# Fitting a nanobody to barstar

How can a binder hold a surface where greasy side chains lie among exposed backbone groups? It has to cover the former while leaving the latter with hydrogen-bond partners. This is the problem posed by a patch of helix and loop on a Micrococcaceae barstar, an inhibitor of the ribonuclease barnase. Every structure and binding effect here is a computer's prediction, with nothing measured.

Target: MRFVEARDVEAEIEAQCDEAQESGKLPLPVYPEPTKDDLMRAFARRLSFPSYFGRNLDAFADAMRDFTYAMTGPSTIILGEHEDMQGTDTMAAVEEILAETEDQASSVFPLEVVVVRAPRA

Starting nanobody: QVQLVESGGGLVQAGGSLRLSCAASGSLSGILVMGWYRQAPGKQRELVAAISSSGTTGYADSVKGRFTISRDNAKNTVYLQMNSLKPGDTAVYYCNLALLVGGARVNYWGQGTQVTVSS

The two are predicted to dock like this:
Amino acid sequence: MRFVEARDVEAEIEAQCDEAQESGKLPLPVYPEPTKDDLMRAFARRLSFPSYFGRNLDAFADAMRDFTYAMTGPSTIILGEHEDMQGTDTMAAVEEILAETEDQASSVFPLEVVVVRAPRA
Amino acid sequence: QVQLVESGGGLVQAGGSLRLSCAASGSLSGILVMGWYRQAPGKQRELVAAISSSGTTGYADSVKGRFTISRDNAKNTVYLQMNSLKPGDTAVYYCNLALLVGGARVNYWGQGTQVTVSS
């Protein structure tokens, strides 16, 4: 899992999407508002989670694993990390789940995760 | 709403061949990918081979050149031809079907078929 620092997080997300496309990968940008619920909703929308998705971390881990079973090609998740989420237990848990998902994805349809965040002041 | 029935598993000597079949029935609009996974005791389920709705195929490195996935669209059936079988191929093989239903990704799994490769 790769981390990228940028002063303009939205612009860097766009650049990472362009890199993914140039490399033949499906870009999956996720840039949520700074609540846990908004983070879960943003993933559910972008990755097309089932309607029964419970918006909690255990459900998120299961949904991410199920997403890897439904991949149709190499993909890159680009997560914009909101400043208000930096250093929170929720963001750390999400990033751990994403790292595990990246490792569990098969070489047939590899998954890359890129986290974009502003530099610490 | 979707049923998957695997068949073709069994006991075979090393170097032998088997052909697995997975017949899908039910509400099958929106197919994304069909695939074969396997799970040996004490191990995680792993992708063996997949075929997308466009016909693009992919294989795990451990089976490349030995296994071939194919699909009969008229029968909604996916096949796994397994040649040059090794004892390490021993596992329960599961068929997977991923659909896009109302904008959501949904996975269906078969009950599995045992493949045992004796040395």
């Amino acid at each position: 899992m790769r981390f990228v620092e940028a002063r303009d997080v939205e612009a860097e997300i766009e650049a990472q999407c362009d890199e993914a496309q140039e490399s033949g990968k499906l870009p999956l940008p996720v840039y949520p508002e700074p609540t846990k619920d908004d983070l879960m909703r943003a993933f559910a929308r972008r990755l097309s989670f089932p309607s029964y998705f419970g918006r909690n971390l255990d459900a998120f881990a299961d949904a991410m694993r199920d997403f890897t079973y439904a991949m149709t090609g190499p993909s890159t998740i680009i997560l914009g990390e909101h400043e208000d989420m930096q250093g929170t237990d929720t963001m750390a848990a999400v990033e751990e789940i994403l790292a595990e998902t990246e490792d569990q994805a098969s070489s047939v349809f590899p998954l890359e995760v890129v986290v974009v965040r502003a530099p610490r002041a | 709403q979707v049923q998957l029935v695997e068949s073709g598993g069994g006991l075979v000597q090393a170097g032998g061949s088997l052909r697995l079949s997975c017949a899908a029935s039910g509400s099958l609009s929106g197919i994304l990918v069909m695939g074969w996974y396997r799970q040996a005791p004490g191990k995680q389920r792993e992708l063996v081979a997949a075929i997308s709705s466009s016909g693009t195929t992919g294989y795990a490195d451990s089976v490349k050149g030995r296994f071939t996935i194919s699909r009969d669209n008229a029968k909604n059936t996916v096949y796994l031809q397994m040649n040059s079988l090794k004892p390490g191929d021993t596992a329960v093989y599961y068929c997977n079907l991923a659909l896009l239903v109302g904008g959501a990704r949904v996975n269906y799994w078969g009950q599995g078929t045992q493949v045992t490769v004796s040395s």

Numbering is sequential along each chain, not an antibody scheme. Each mutant is built from, and compared with, the working design, the best so far. Replacements are always in the nanobody, mostly in its binding loops, CDR1 to CDR3.

## Val33→Ile, Tyr59→Leu, Gly103→Ser, Ala104→Pro

Problem: What do these replacements across all three loops do?

Solution: Predicted affinity falls steeply, and no reliable pose emerges. Val33 originally rests on target Ala70, and Gly103's backbone hydrogen-bonds to target Ser48. Serine and proline may restrict CDR3, but no replacement can be singled out.

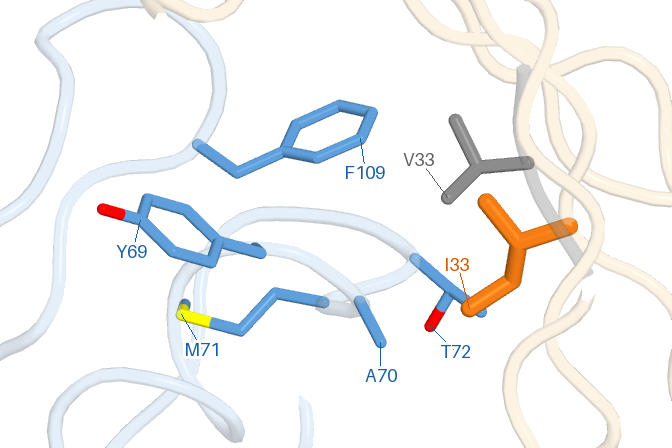
Val33→Ile near target Tyr69, Ala70 and Thr72, with the old side chain gray, the new one orange and target residues blue. Throughout, dashed lines are the polar contacts of just the one model drawn; the description keeps to bonds found in a majority of the models.

## Tyr59→Phe, Ala104→Thr

Problem: What if CDR2 loses a hydroxyl and CDR3 gains one?

Solution: The mutant is a far poorer predicted binder, with no dependable placement. Tyr59 only grazes target Val108, and Ala104 target Ser48 to Pro50, so the contacts leave this unexplained.

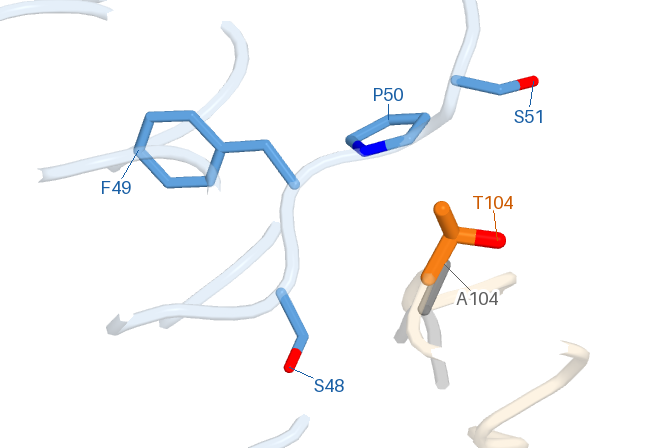
Ala104→Thr beside target Ser48, Phe49 and Pro50.

## Val33→Lys

Problem: How does a long, charged side chain fare in CDR1?

Solution: Predicted affinity rises, making this the working design. Valine lies against target Ala70. Lysine keeps that contact, reaches target Met71, Thr72 and Phe109, and hydrogen-bonds to the backbone of target Tyr69. Its hydrocarbon stem and amine tip plausibly suit both sides of this mixed surface.

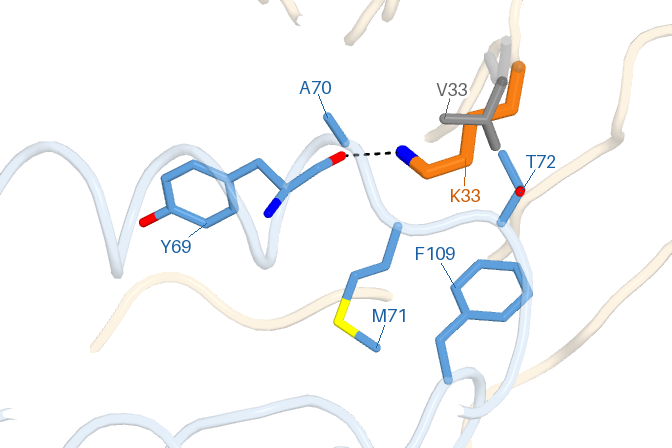
Val33→Lys with target Tyr69 to Thr72 and Phe109.

## Leu32→Ala, Arg105→Gln

Problem: What follows from shortening side chains in CDR1 and CDR3?

Solution: Predicted affinity drops sharply, and the pose becomes uncertain. Leu32 hardly meets the target, whereas Arg105 lies against target Ser48, Phe67 and Ala70. Glutamine may cover less, though its effect is not isolated.

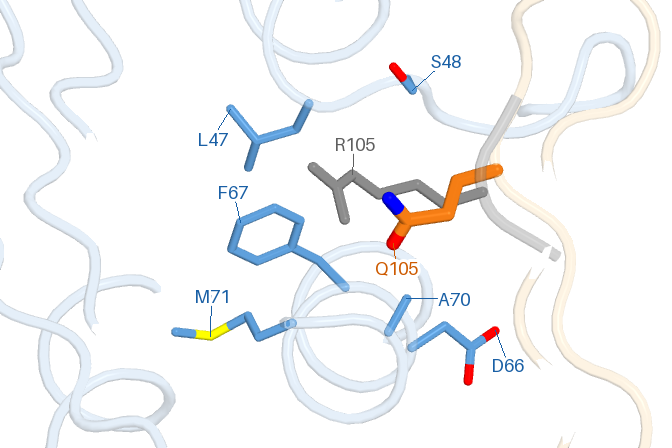
Arg105→Gln near target Ser48, Phe67 and Ala70.

## Gly58→Ala, Tyr59→Trp, Ala98→Lys, Arg105→Asp

Problem: How do a bulkier CDR2 and rearranged CDR3 charges combine?

Solution: This is a much poorer predicted binder, lacking a credible pose. Ala98 and Arg105 both sit against target Ala70. Lysine might crowd that spot, and aspartate might be repelled by nearby target Asp66.

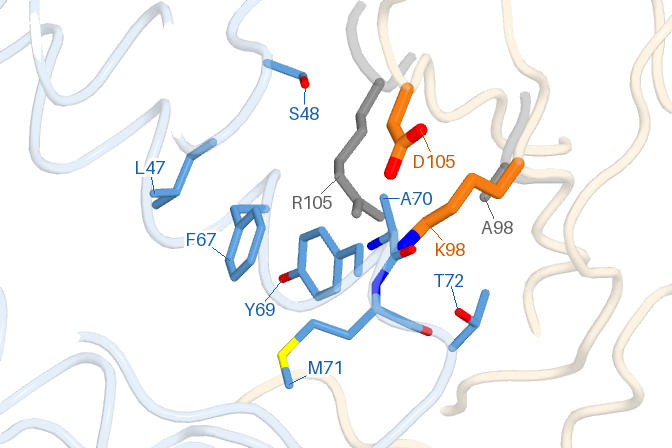
Arg105→Asp and Ala98→Lys, laid onto the earlier pose, near target Ser48, Phe67 and Ala70.

## Ala98→Leu, Asn107→Tyr

Problem: What do two larger CDR3 residues bring?

Solution: Predicted affinity is about level, so the working design stays. Leu98 still meets target Ala70, but Tyr107 loses asparagine's hydrogen bond to the target Asp66 backbone. The pose shifts, and new bonds, including one from nanobody Asp61 to target Ser107, may compensate.

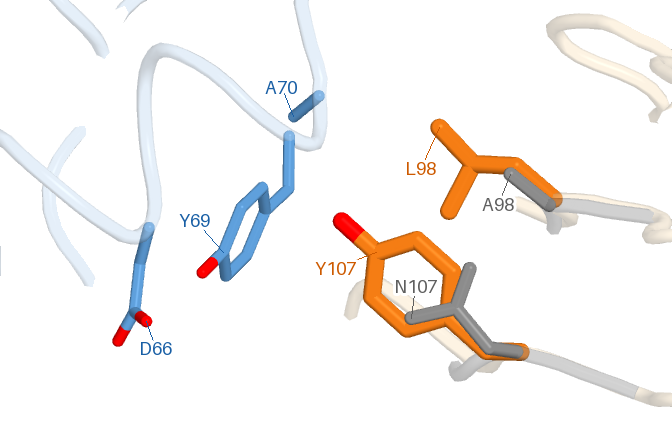
Asn107→Tyr and Ala98→Leu near target Asp66, Tyr69 and Ala70, with the old binder laid onto the new pose.

## Lys33→Ile, Gly58→Trp, Ala104→Thr, Asn107→Met

Problem: What does this largely hydrophobic set do?

Solution: Predicted affinity plunges, and no trustworthy pose remains. Isoleucine and methionine cannot reproduce the side-chain hydrogen bonds that Lys33 and Asn107 make to the target backbone, which may contribute.

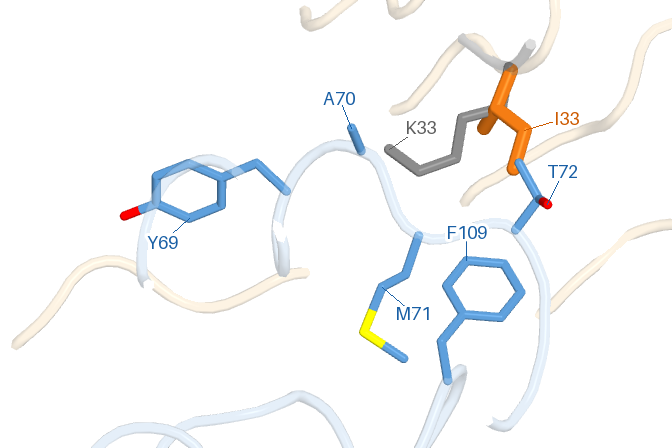
Lys33→Ile, laid onto the earlier pose, near target Tyr69, Ala70 and Phe109.

## Leu28→Ile, Lys33→Asn, Ala104→Gly, Asn107→His

Problem: How do these replacements in CDR1 and CDR3 fare?

Solution: They give a far poorer predicted binder. Asn33 bonds to the backbone of target Met71 instead of Tyr69 and loses lysine's packing, while His107 loses the bond to target Asp66. Positions 28 and 104 contribute little contact before or after.

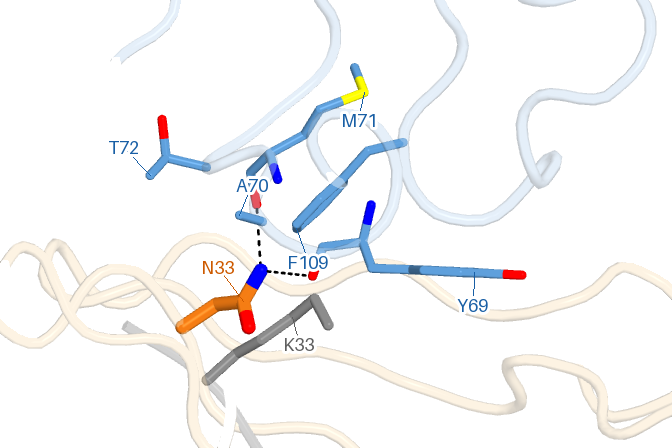
Lys33→Asn beside target Tyr69, Met71 and Phe109.

## Asn107→Ile

Problem: What happens when this CDR3 amide becomes a hydrocarbon?

Solution: Predicted affinity falls. Isoleucine packs against target Asp66, Tyr69 and Ala70 but cannot replace the hydrogen bond to Asp66's backbone. Here the extra packing apparently does not repay that loss.

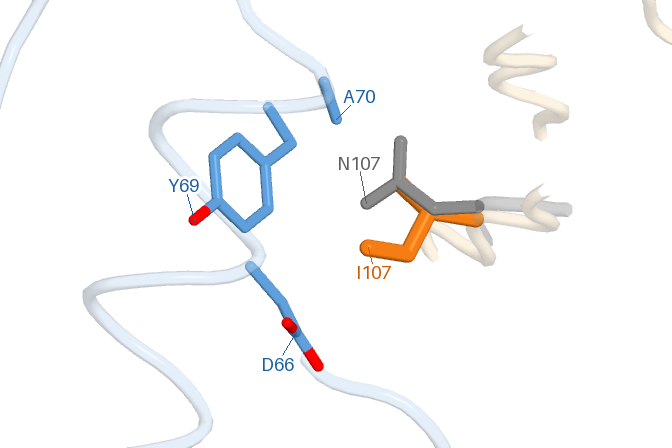
Asn107→Ile with target Asp66, Tyr69 and Ala70.

## Ala50→Arg

Problem: How does arginine do at this CDR2 position?

Solution: The mutant is a much poorer predicted binder and cannot be placed reliably. Alanine's methyl sits against target Phe109, probably leaving too little room for a large side chain.

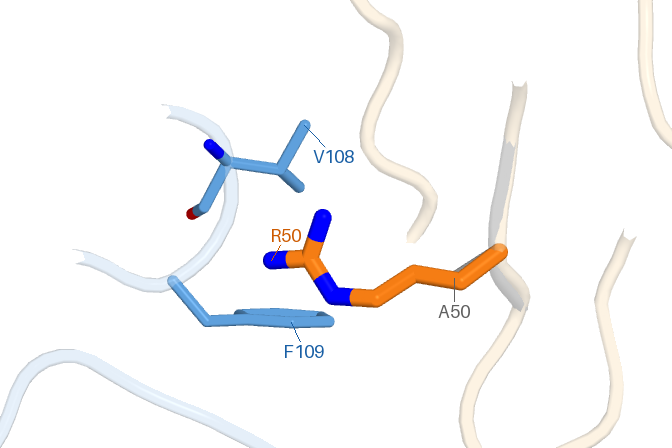
Ala50→Arg, laid onto the earlier pose, near target Val108 and Phe109.

## Tyr59→Arg, Ala104→Ile

Problem: What comes of adding charge to CDR2 and bulk to CDR3?

Solution: Predicted affinity declines. Arg59, like tyrosine, only brushes target Val108, while Ile104 gains packing on target Pro50. Nanobody Arg105 swaps a bond to the backbone of target Ala70 for one to Leu47. None of this clearly explains the decline.

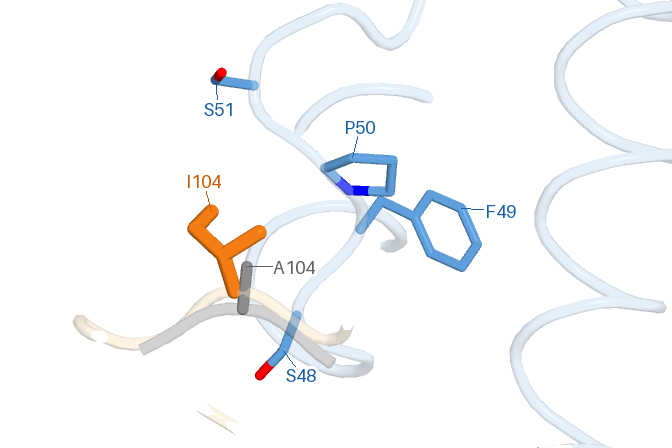
Ala104→Ile beside target Ser48, Phe49 and Pro50.

## Leu32→Gln, Ser52→Ile

Problem: What if CDR1 becomes more polar and CDR2 less so?

Solution: This is a better predicted binder and becomes the working design. Serine has no steady contact, but Ile52 settles against target Thr72 and Phe109, while position 32 stays marginal. Covering a methyl group and an aromatic ring may explain the gain, though neither replacement is tested alone.

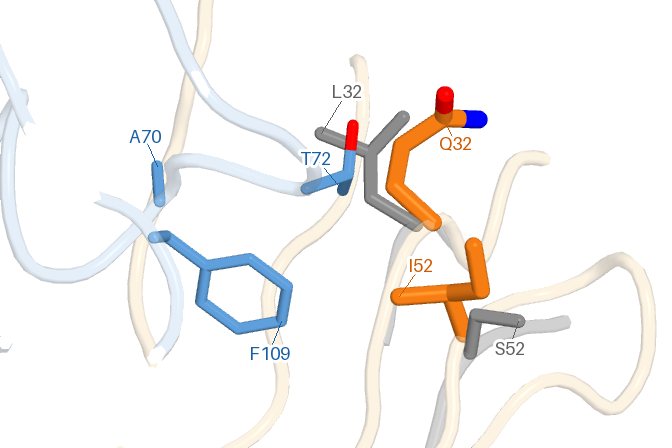
Ser52→Ile and Leu32→Gln near target Ala70, Thr72 and Phe109.

## Ile52→Leu, Gly58→Ala, Arg105→Gly, Asn107→His

Problem: How do these four replacements in CDR2 and CDR3 combine?

Solution: Predicted affinity falls a long way. Leu52 loses target Phe109, although Ala58 reaches it. Gly105 keeps the backbone bond to target Ser48 but none of arginine's packing, and His107 gives up the bond to target Asp66.

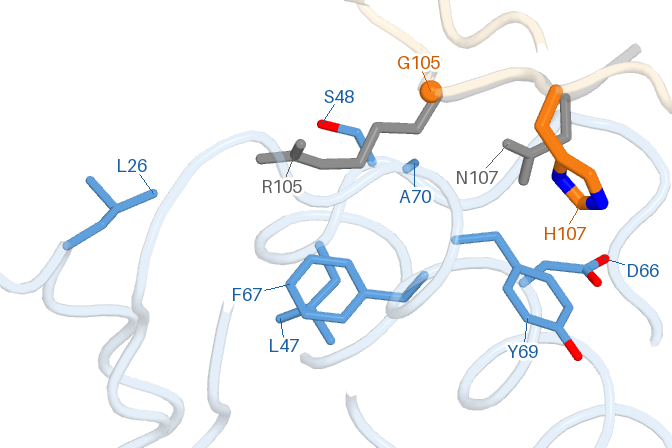
Arg105→Gly and Asn107→His near target Ser48, Asp66, Phe67 and Tyr69.

## Gly58→Leu, Asn107→Met

Problem: What do greasy side chains do at these CDR2 and CDR3 positions?

Solution: The result is a far poorer predicted binder. Leu58 gains packing on target Val108 and Phe109, and Met107 lies against target Asp66, Tyr69 and Ala70 without asparagine's hydrogen bond. More contact need not mean a better fit.

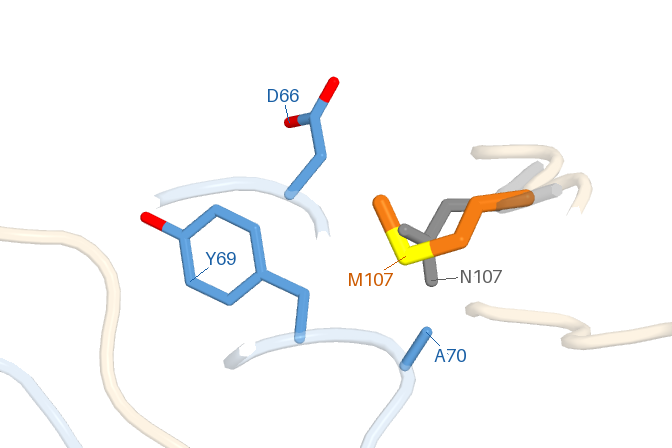
Asn107→Met with target Asp66, Tyr69 and Ala70.

## Tyr59→Trp, Asn96→Asp

Problem: What follows from a larger CDR2 ring and an acid at CDR3's base?

Solution: Predicted affinity drops steeply. Before and after, position 59 just skims target Val108 and position 96 target Tyr69, so the contacts offer no explanation.

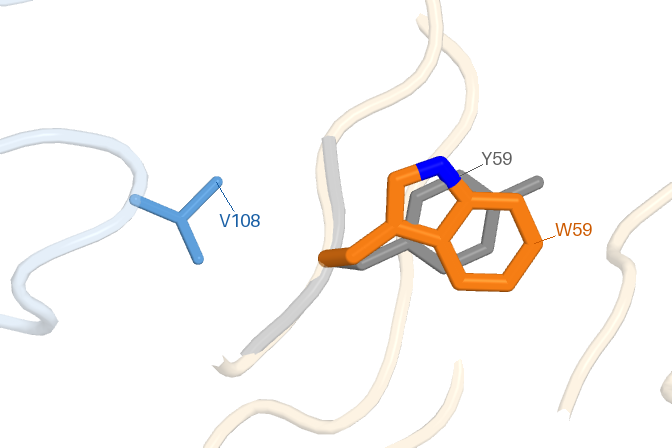
Tyr59→Trp beside target Val108.

## Lys33→Phe, Ala50→Leu

Problem: How do bulky hydrophobic residues fare at these CDR1 and CDR2 positions?

Solution: The mutant is a much poorer predicted binder, with no convincing pose. Phenylalanine cannot supply lysine's bond to target Tyr69, and leucine, like arginine earlier, may crowd target Phe109.

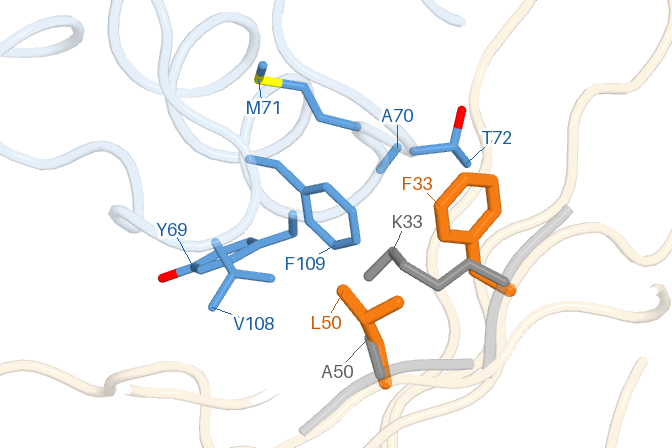
Lys33→Phe and Ala50→Leu, laid onto the earlier pose, near target Tyr69, Ala70 and Phe109.

## Arg105→Ile

Problem: What does a branched hydrocarbon do at this CDR3 position?

Solution: Predicted affinity falls. The backbone bond to target Ser48 and packing on target Ala70 survive. Arginine's bond to the target Leu47 backbone and its packing on target Ser48 and Phe67 disappear, a likely cost in this setting.

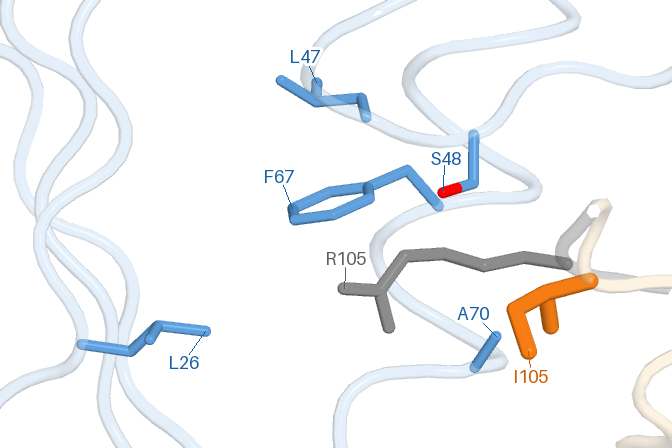
Arg105→Ile near target Leu47, Ser48, Phe67 and Ala70.

## Leu99→Gln, Leu100→Lys, Ala104→Gly, Arg105→Ile

Problem: What happens when Arg105→Ile comes with three more CDR3 replacements?

Solution: Predicted affinity rises, and this becomes the working design. Ile105 keeps the backbone bond to target Ser48 and packs against it. Positions 99 and 100 have no steady contact, and 104 remains marginal. Since Ile105 alone is unfavorable, its companions evidently matter, perhaps by reshaping the loop, but the contacts do not show how.

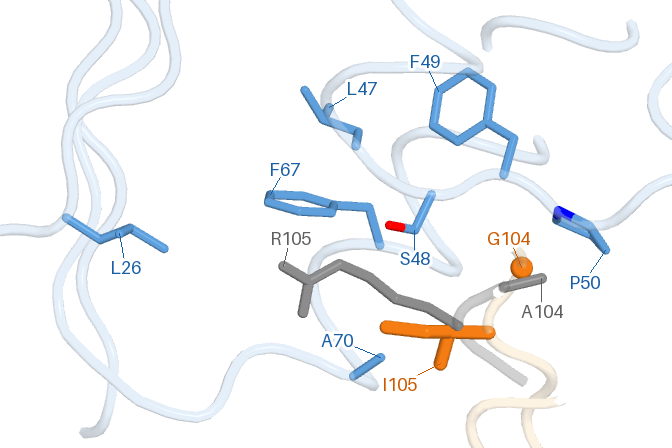
Arg105→Ile and Ala104→Gly near target Ser48, Pro50 and Phe67.

## The resulting design

This last mutant is the best overall, a far better predicted binder than the start, with a confidently modelled interface. It carries Leu32→Gln, Val33→Lys, Ser52→Ile, Leu99→Gln, Leu100→Lys, Ala104→Gly and Arg105→Ile.

Final nanobody: QVQLVESGGGLVQAGGSLRLSCAASGSLSGIQKMGWYRQAPGKQRELVAAIISSGTTGYADSVKGRFTISRDNAKNTVYLQMNSLKPGDTAVYYCNLAQKVGGGIVNYWGQGTQVTVSS

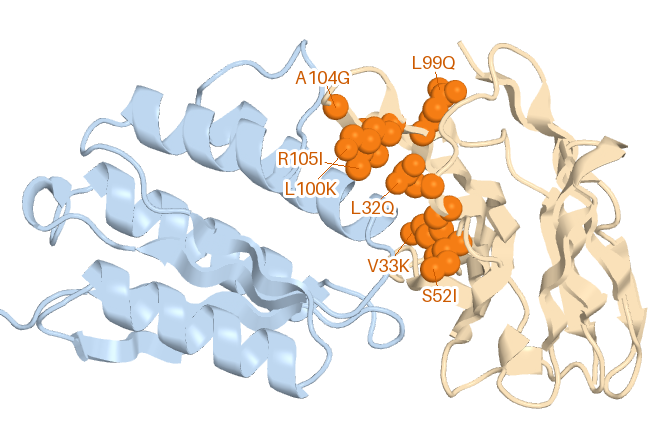
The final complex, with barstar pale blue, the nanobody pale orange and side chains that differ from the start as orange spheres.

## What barstar wants from a binder

Along the target's helix, the predictions favor hydrogen bonds to the backbone, surrounded by packing. Nanobody Lys33 bonds to target Tyr69 and covers Ala70, while nanobody Asn107 bonds to target Asp66. The nanobody's framework aromatics Tyr37 and Trp109 lie against target Tyr69, and its Ala98 meets target Ala70.

Around target Thr72, Val108 and Phe109, the favored nanobody residues are hydrophobic: Leu47, a small Ala50 and Ile52. At target Ser48, nanobody position 105 supplies a backbone bond. Arginine suits the original CDR3 there, while isoleucine is favored only with its accompanying replacements, in a loop where Val106 meets target Pro50.

The predictions discourage enlarging nanobody position 50 or exchanging the hydrogen bonds at 33 and 107 for packing alone. Nanobody Gly58 and Tyr59 are also best kept: although they scarcely meet the target, every mutant that alters them is a poorer predicted binder, always with other replacements present.